# Antibody replacements against a plasmid stabilization system protein

Target, a plasmid stabilization system protein from Planctomycetota: MDERPFWFHPDASAEVLVAHDRYGEVTFKLAERFQDELERSRQTITRGPQVWPEYLYGTQRYLLKGFPYFIVYRAVPDRIEIIAVAHERQRPGYWADRTVS

Starting antibody Fv, numbered sequentially along each chain: VH: QVQLVQSGGGVVQPRRSLRLSCAASGFPFLVIDMHWVRQAPGKGLEWVAVISQDGVDKYYADSVKGRFTVSRDNSKNTLYLQMNSLRAEDTSVYYCARLLVVPGLSPKSRNAFDTWGQGTLVTVSS VL: QPVLTQPPSASGSPGQRVTISCSGSSSNIGSRAVNWYQQLPGTAPKLLIYSNNKRLSGVPDRFSGSKSGTSASLAISGLQSEDEAVYYCAAGDSSRPGSVVFGGGTKLTVL

Modelled complex:
Amino acid sequence: MDERPFWFHPDASAEVLVAHDRYGEVTFKLAERFQDELERSRQTITRGPQVWPEYLYGTQRYLLKGFPYFIVYRAVPDRIEIIAVAHERQRPGYWADRTVS
Amino acid sequence: QVQLVQSGGGVVQPRRSLRLSCAASGFPFLVIDMHWVRQAPGKGLEWVAVISQDGVDKYYADSVKGRFTVSRDNSKNTLYLQMNSLRAEDTSVYYCARLLVVPGLSPKSRNAFDTWGQGTLVTVSS
Amino acid sequence: QPVLTQPPSASGSPGQRVTISCSGSSSNIGSRAVNWYQQLPGTAPKLLIYSNNKRLSGVPDRFSGSKSGTSASLAISGLQSEDEAVYYCAAGDSSRPGSVVFGGGTKLTVL
Repeated sequence: MDERPFWFHPDASAEVLVAHDRYGEVTFKLAERFQDELERSRQTITRGPQVWPEYLYGTQRYLLKGFPYFIVYRAVPDRIEIIAVAHERQRPGYWADRTVS
Repeated sequence: QVQLVQSGGGVVQPRRSLRLSCAASGFPFLVIDMHWVRQAPGKGLEWVAVISQDGVDKYYADSVKGRFTVSRDNSKNTLYLQMNSLRAEDTSVYYCARLLVVPGLSPKSRNAFDTWGQGTLVTVSS
Repeated sequence: QPVLTQPPSASGSPGQRVTISCSGSSSNIGSRAVNWYQQLPGTAPKLLIYSNNKRLSGVPDRFSGSKSGTSASLAISGLQSEDEAVYYCAAGDSSRPGSVVFGGGTKLTVL
């Protein structure tokens, strides 16, 4: 089975932190649910990274359940690289410069 | 609230071992590189080690290479520092610190620590 | 021994401006961003300035940072008694991935 670790692009890390903190301003439990859904999504993608829909610039995307976010990623030999944790309302491909390096 | 809570310090004899723990809460630990920094009594700050978010990349100061090992358990939101072959000069307050991550920060600027643990004193004496 | 050079002490009177210097090399300050920390006695360091000149949220605007070549500077205007602390500069190092080098610290006394 695929056991590749996630690696978050620093701007994707920033997006996770911003989203988490915003939900925490509503309630502590909502922030916990966001973090739990992110972890569940990580496990699901790791199990079979190739099965999820193709997206822009050689990436794939995975929708978070119960939150208006999706994970933009690409699987490389050593890691599953998380390019963005994008809100559904953001413009498609705003993260494109993260795929160059 | 973002917190780093440290434990595992104490007094030990030279050439013995000690493991420090740093428990993170209030943020998604798995997305952030973590560091150890120490400060000898009455002295300045000295960087010790870094571990990448996925635990794959580890780097050490020359003063501790071969003796200290940094690790993390993302399922427990915990950072560790295993200190072997301790010497008197390792006596310090040890801090864990998280790397600052803000949108659009250039790679050359990803070297600041915005959250620090409370510090754990390690004393190495006979 | 600290890699970056800071004066060991500085002083000023309330309301004055004090500047703390930090000197490094091409592999650290010359190629990587400078950060500044404040440390009160018995406490962990607190980040003030990152990315050479950006204030962390909640840091008063009387703190400012700058960088030129292989040198950096922290300026504190409108000096207040609570500014009495030890100040450290820090930078990454292009020759050592992930590493951070610190200055020796400057003890600021408010007269």

All structures and effects on binding described here were computational predictions, and none was measured.

## Heavy-chain P28->H + Q53->W

This variant was predicted to bind far more weakly than the starting design, which remained the current lead. Heavy-chain P28 in CDR-H1 had rested against target V16, L17, H20 and Q35. Heavy-chain Q53 in CDR-H2 had touched target W7 and F8 and hydrogen-bonded to the F8 backbone. The variant could not be placed reliably on the target. Either bulkier side chain may have crowded its site, but their effects could not be separated.

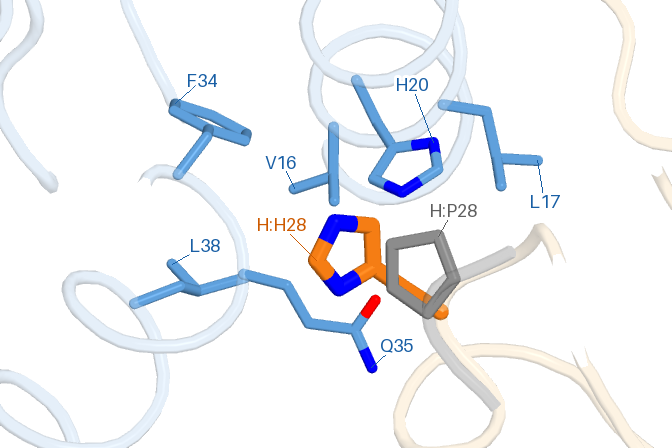
Heavy-chain P28->H laid onto the earlier pose near target V16, L17, H20 and Q35, with the old side chain gray, the new one orange and target residues blue. Dashes in these pictures mark polar contacts in a single prediction; the description keeps to bonds found in a majority of the models.

## Heavy-chain D54->Y

Carrying D54->Y, the antibody was predicted to bind worse than the current lead, and the replacement was dropped. The CDR-H2 aspartate had formed a salt bridge with target R79. Tyrosine instead lay against target F6, F8 and R42 and hydrogen-bonded to R42. Meanwhile, heavy-chain V31, Q53 and V101 lost their packing against target L17, W7 and P10, respectively. Accommodating the ring seemed to cost more across the interface than it gained locally.

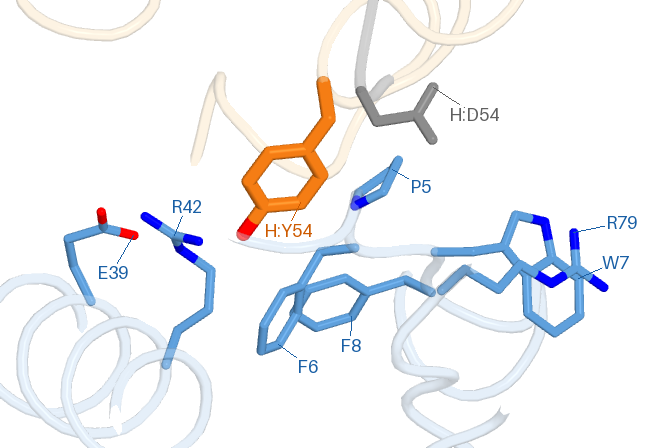
Heavy-chain D54->Y with target F6, F8, R42 and R79.

## Heavy-chain P28->I + V101->A

The computed consequence of this pair was greatly strengthened binding, and the variant became the current lead. Heavy-chain I28 kept proline's contacts with target V16, H20 and Q35 and reached F34 in place of L17. Heavy-chain F27 now met target L17. In CDR-H3, V101 had touched target P10, S13 and A14, whereas alanine touched only A14. Isoleucine plausibly filled the largely hydrophobic space between the target's helices better, although neither replacement was tested alone.

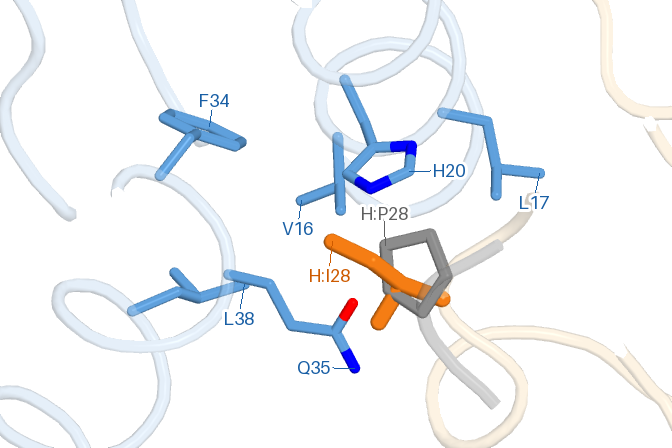
Heavy-chain P28->I with target V16, L17, H20, F34 and Q35.

## Heavy-chain I28->R + R110->G

With this change, the modelled hold on the target was far looser, and the current lead stood. No dependable pose emerged. Arginine put a charge where heavy-chain I28 had nestled among target V16, H20, F34 and Q35. Glycine removed the CDR-H3 side chain that had leaned on target P10 and formed a salt bridge with D11. Either change could have accounted for the decline.

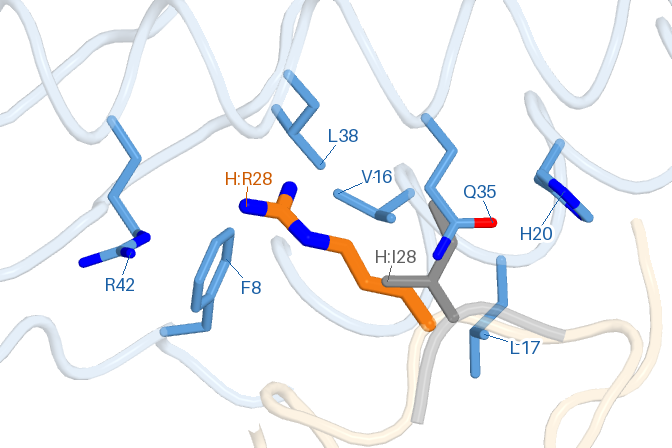
Heavy-chain I28->R laid onto the earlier pose near target V16, H20, Q35 and L38.

## Heavy-chain V31->T + Q53->M

This variant was expected to show far weaker binding than the current lead and was set aside. Its position on the target was uncertain. Heavy-chain V31 in CDR-H1 had sat among target F8, S13, V16 and L17, with a backbone hydrogen bond to S13. Threonine brought a hydroxyl to that mostly nonpolar site, while methionine lacked the amide with which heavy-chain Q53 had bonded to the target F8 backbone. Both were plausible costs, and neither was isolated.

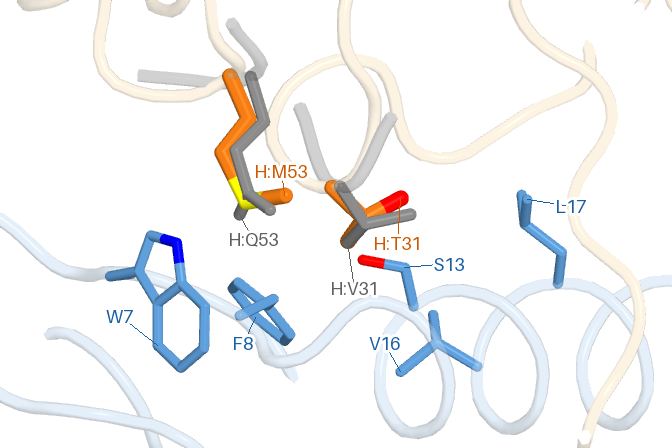
Heavy-chain V31->T + Q53->M with target W7, F8, S13, V16 and L17.

## Heavy-chain V31->I + R110->L

With these replacements, the antibody was predicted to bind far worse than the current lead, so neither was kept. Heavy-chain I31 retained valine's contacts, but L110 made no lasting contact where arginine had engaged target P10 and D11. Heavy-chain F27, I28 and L30 lost their respective contacts with target L17, V16 and F8, while heavy-chain A101, P107 and K108 picked up target L17, A14 and P10. The missing salt bridge, a CDR-H1 loop displaced by the larger isoleucine, or both may have been responsible.

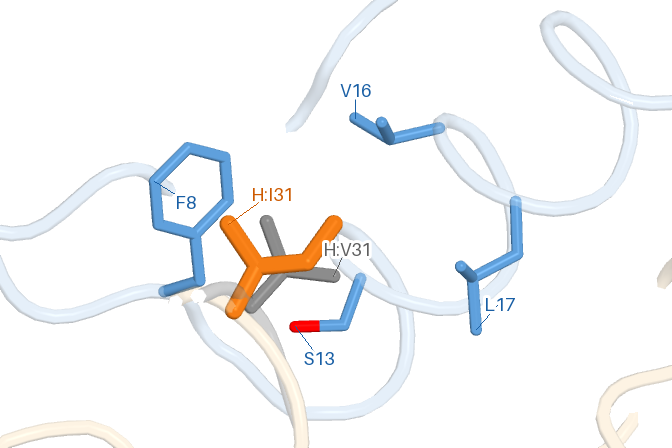
Heavy-chain V31->I with target F8, S13, V16 and L17.

## Heavy-chain Q53->N

Q53->N resulted in stronger predicted binding and was carried into the current lead. Asparagine kept the packing against target F8 and the hydrogen bond to its backbone, but gave up target W7. The adjacent heavy-chain D54 gained contacts with target P5 and W7 and recovered its salt bridge with R79. The shorter amide probably let CDR-H2 settle closer to the target strand while preserving the hydrogen bond.

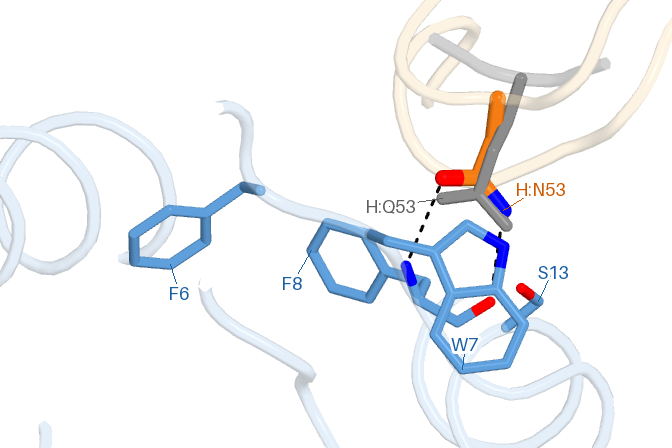
Heavy-chain Q53->N with target F6, W7, F8 and S13.

## Heavy-chain G26->A + P103->L

This change left the computed hold neither tighter nor looser, and it was not adopted. Alanine at heavy-chain 26 in CDR-H1 only grazed target H20, as glycine had. In CDR-H3, L103 kept proline's contacts with target A14 and V18 and added E15, while heavy-chain I32 gained target L17. The extra packing brought no evident benefit, suggesting that these were tolerant positions at the rim of the site.

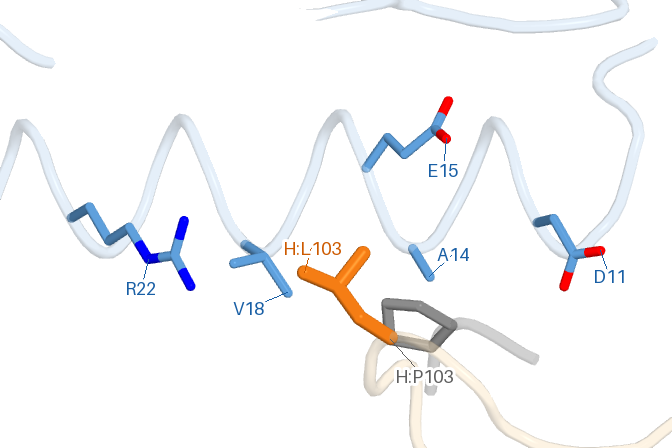
Heavy-chain P103->L with target A14, E15 and V18.

## Heavy-chain V31->F

The V31->F variant was predicted to bind much more weakly than the current lead and was discarded. Valine had fitted among target F8, S13, V16 and L17, whereas the phenylalanine variant found no reliable pose. Since the side chain remained hydrophobic, size and shape were the likely problem: the site appeared too snug for an aromatic ring.

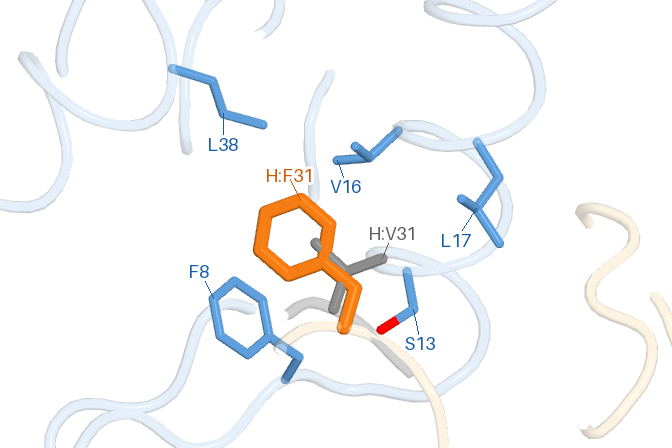
Heavy-chain V31->F with target F8, S13, V16 and L17.

## Heavy-chain V31->F + A101->R

Carrying this pair, the antibody was modelled as binding far worse than the current lead, which was retained. The antibody took up a different pose. Heavy-chain F31 lay against target V16, H20, Q35 and L38, away from F8 and S13. Where heavy-chain A101 had touched target A14, arginine formed a salt bridge with target D36 and hydrogen bonds to Q35 and the E32 backbone. These attractive-looking contacts apparently did not make up for leaving the earlier arrangement.

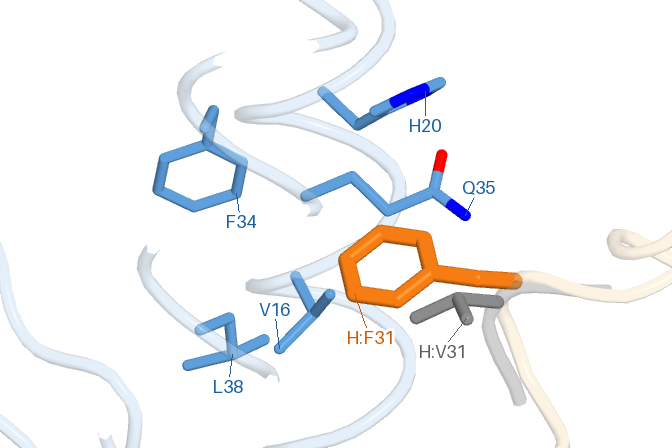
Heavy-chain V31->F, with the old binder laid onto the new pose, near target V16, H20, Q35 and L38.

## Heavy-chain I28->T

The predicted consequence of I28->T was greatly weakened binding, so isoleucine stayed. It had contacted target V16, H20, F34, Q35 and L38, of which threonine reached only V16. Heavy-chain D54 and D57 also lost their salt bridges with target R79. This single replacement isolated the importance of heavy-chain 28, where a smaller, more polar side chain presumably left the hydrophobic space underfilled.

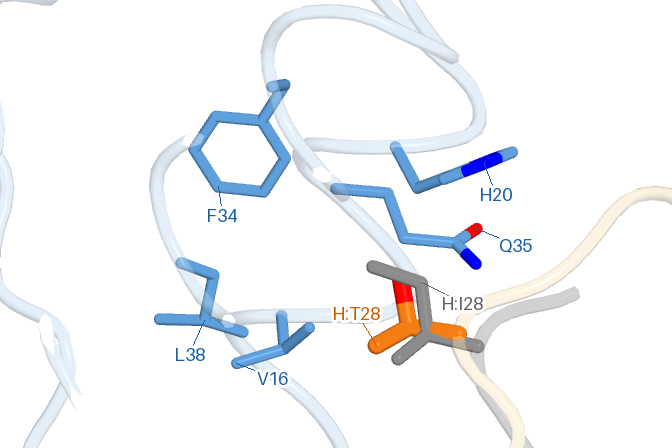
Heavy-chain I28->T with target V16, H20, F34, Q35 and L38.

## Heavy-chain A101->T

After A101->T, the modelled hold on the target was about the same, and the current lead kept alanine. Threonine touched target S13 and L17 as well as alanine's partner, A14, and heavy-chain I32 gained target L17. The position seemed to have room for a small polar side chain, with little to gain from filling it.

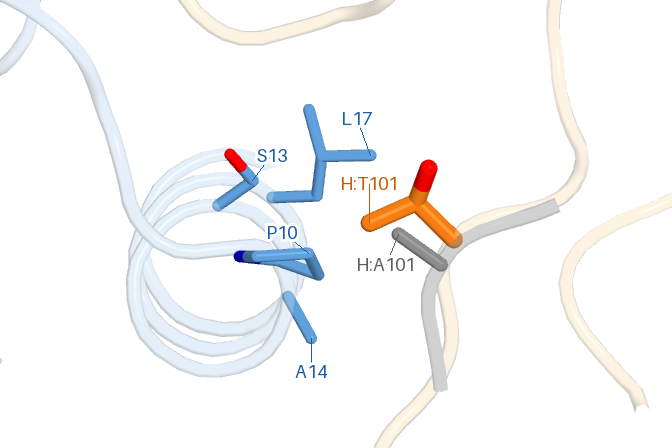
Heavy-chain A101->T with target P10, S13, A14 and L17.

## Heavy-chain D57->E

The D57->E variant was expected to bind on par with the current lead and was not taken forward. The CDR-H2 aspartate had paired with target R79, but the longer glutamate found no stable partner. Heavy-chain D54 lost its own bridge to target R79, and both it and heavy-chain V56 lost target P5. That these losses were tolerated suggested that this edge of the interface contributed little.

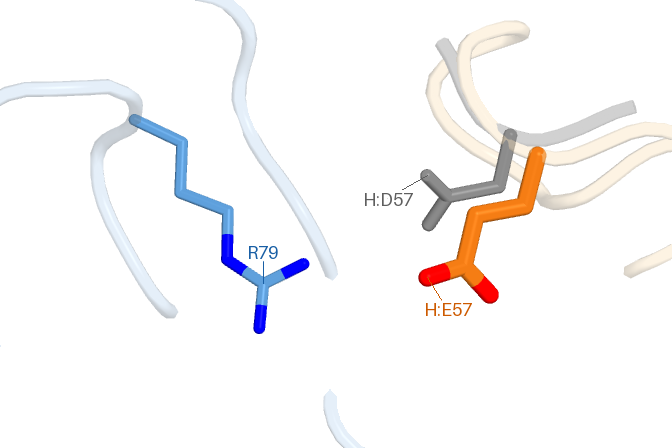
Heavy-chain D57->E with target R79.

## Heavy-chain G26->P + I28->T

With this pair, the antibody was predicted to bind far worse than the current lead, and both replacements were dropped. Proline met target F28, where glycine had only brushed target H20. Heavy-chain T28 kept just target Q35 from isoleucine's contacts, and heavy-chain D54 and V56 lost target P5. Threonine alone had already caused a large predicted loss, so it was the likelier cause, and proline did not rescue it.

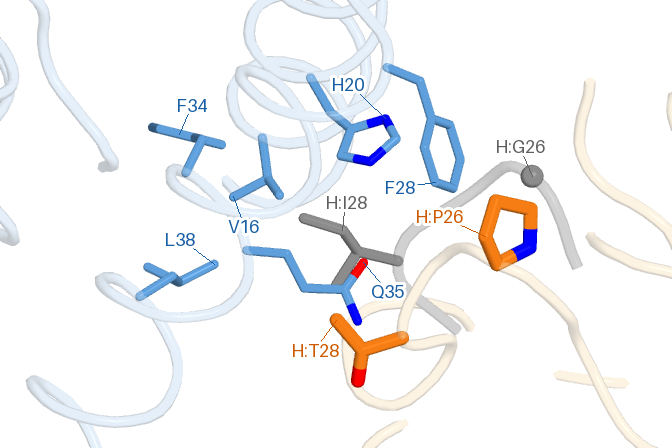
Heavy-chain G26->P + I28->T with target V16, H20, F28, F34 and Q35.

## Heavy-chain F27->L

F27->L led to greatly weakened binding in the prediction, leaving the current lead unchanged. The CDR-H1 phenylalanine had rested on target L17, whereas leucine only skimmed target Q35. The lost contact alone hardly explained so large an effect. The ring may also have supported the shape of the loop, although the contacts did not establish this.

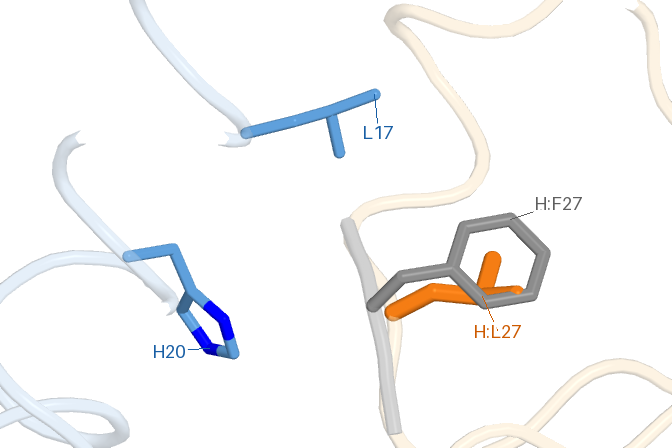
Heavy-chain F27->L with target L17 and H20.

## Heavy-chain L30->W

L30->W tightened the computed hold on the target, and the variant became the current lead. Leucine at this CDR-H1 position had touched only target F8. Tryptophan kept that contact and extended to target L38, E39 and R42. Heavy-chain I32 gained target L17, while heavy-chain V31 lost its packing against target S13 but kept the backbone hydrogen bond. The broad indole probably helped by spanning the target's strand and helix, where even the charged side chains offered nonpolar stems.

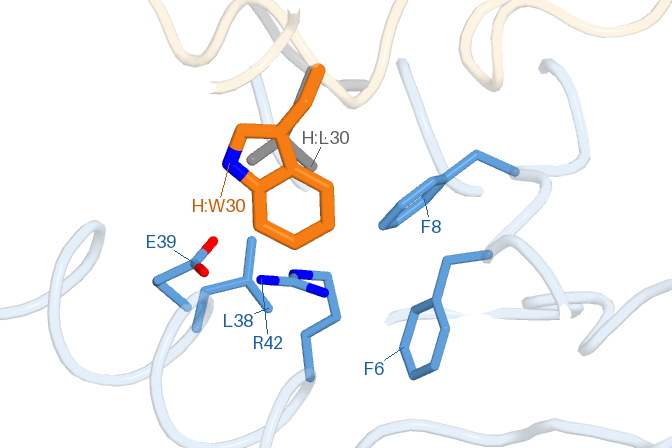
Heavy-chain L30->W with target F8, L38, E39 and R42.

## Heavy-chain F27->Y

The F27->Y variant was predicted to bind about as well as the current lead, which kept phenylalanine. Tyrosine preserved the contact with target L17, and heavy-chain W30 gained target F6. Together with the leucine result, this suggested that heavy-chain 27 needed an aromatic ring and was indifferent to an added hydroxyl.

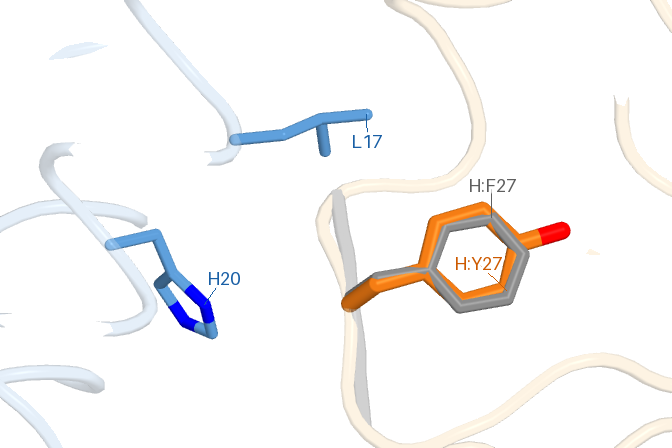
Heavy-chain F27->Y with target L17 and H20.

## Heavy-chain G26->S + I28->S

Carrying these serines, the antibody was computed to bind far worse than the current lead, and the variant was set aside. Heavy-chain I28 had packed against target V16, H20, F34 and Q35, but serine only brushed V16, Q35 and L38. Heavy-chain S26 grazed target H20, as glycine had, along with target F28 and Q35.

Elsewhere, heavy-chain F27 gained a backbone hydrogen bond to target Q35, and heavy-chain W30 reached target F6. Heavy-chain D54 lost target P5, and the salt bridges to target R79 disappeared. The threonine variants pointed to lost packing at heavy-chain 28 as the likely cause, although neither serine was tested alone.

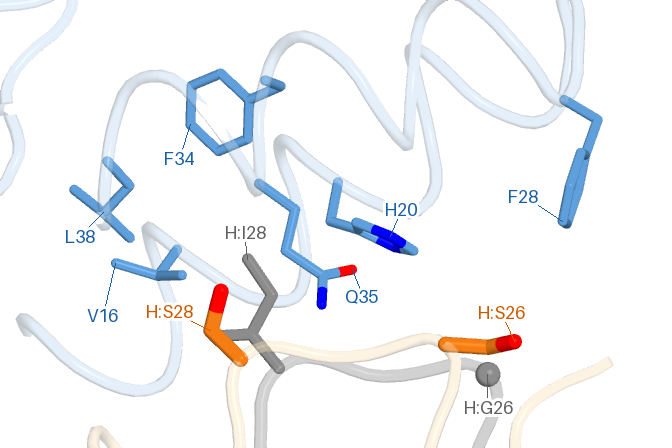
Heavy-chain G26->S + I28->S with target V16, H20, F28, F34, Q35 and L38.

## Heavy-chain P28->I + L30->W + Q53->N + V101->A

The best design overall combined these replacements. It was predicted to bind far better than the starting antibody, through a confidently modelled interface.

Final sequence: VH: QVQLVQSGGGVVQPRRSLRLSCAASGFIFWVIDMHWVRQAPGKGLEWVAVISNDGVDKYYADSVKGRFTVSRDNSKNTLYLQMNSLRAEDTSVYYCARLLAVPGLSPKSRNAFDTWGQGTLVTVSS VL: QPVLTQPPSASGSPGQRVTISCSGSSSNIGSRAVNWYQQLPGTAPKLLIYSNNKRLSGVPDRFSGSKSGTSASLAISGLQSEDEAVYYCAAGDSSRPGSVVFGGGTKLTVL

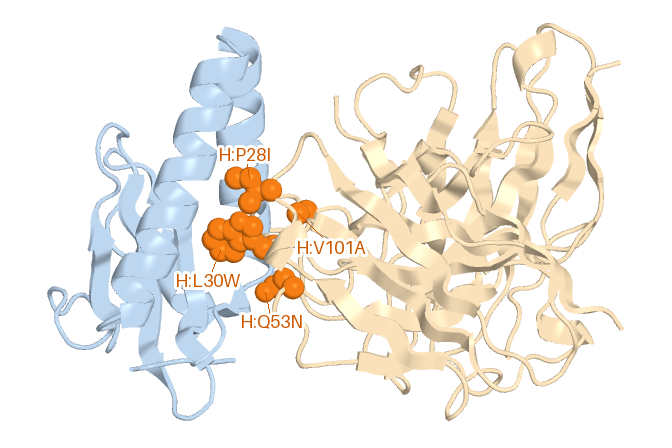
The whole final complex, with the target pale blue, the antibody pale orange and the side chains that differ from the start as orange spheres.

## What the predictions favored

The modelled interface rested on heavy-chain loops, and no light-chain replacement was tried. In CDR-H1, the predictions favored an aromatic ring at 27 against target L17, isoleucine at 28 among target V16, H20, F34 and Q35, and tryptophan at 30 reaching from target F8 to L38, E39 and R42. At heavy-chain 31 they favored compact, nonpolar valine.

In CDR-H2, they favored the short amide of N53, bonded to the target F8 backbone. In CDR-H3, a small side chain sufficed at 101. Heavy-chain R110, paired with target D11, looked worth keeping, although it was only replaced alongside other residues. The salt bridges to target R79 appeared dispensable, and extra packing at heavy-chain 101 or 103 brought no clear gain.

The predictions disfavored leucine at heavy-chain 27, small polar side chains at 28, phenylalanine at 31 and tyrosine at 54. Histidine or arginine at heavy-chain 28, threonine or isoleucine at 31, and tryptophan or methionine at 53 were also suspect, though only from paired replacements. New contacts did not improve predicted binding when they came with a loss of the CDR-H1 fit against the target's helices.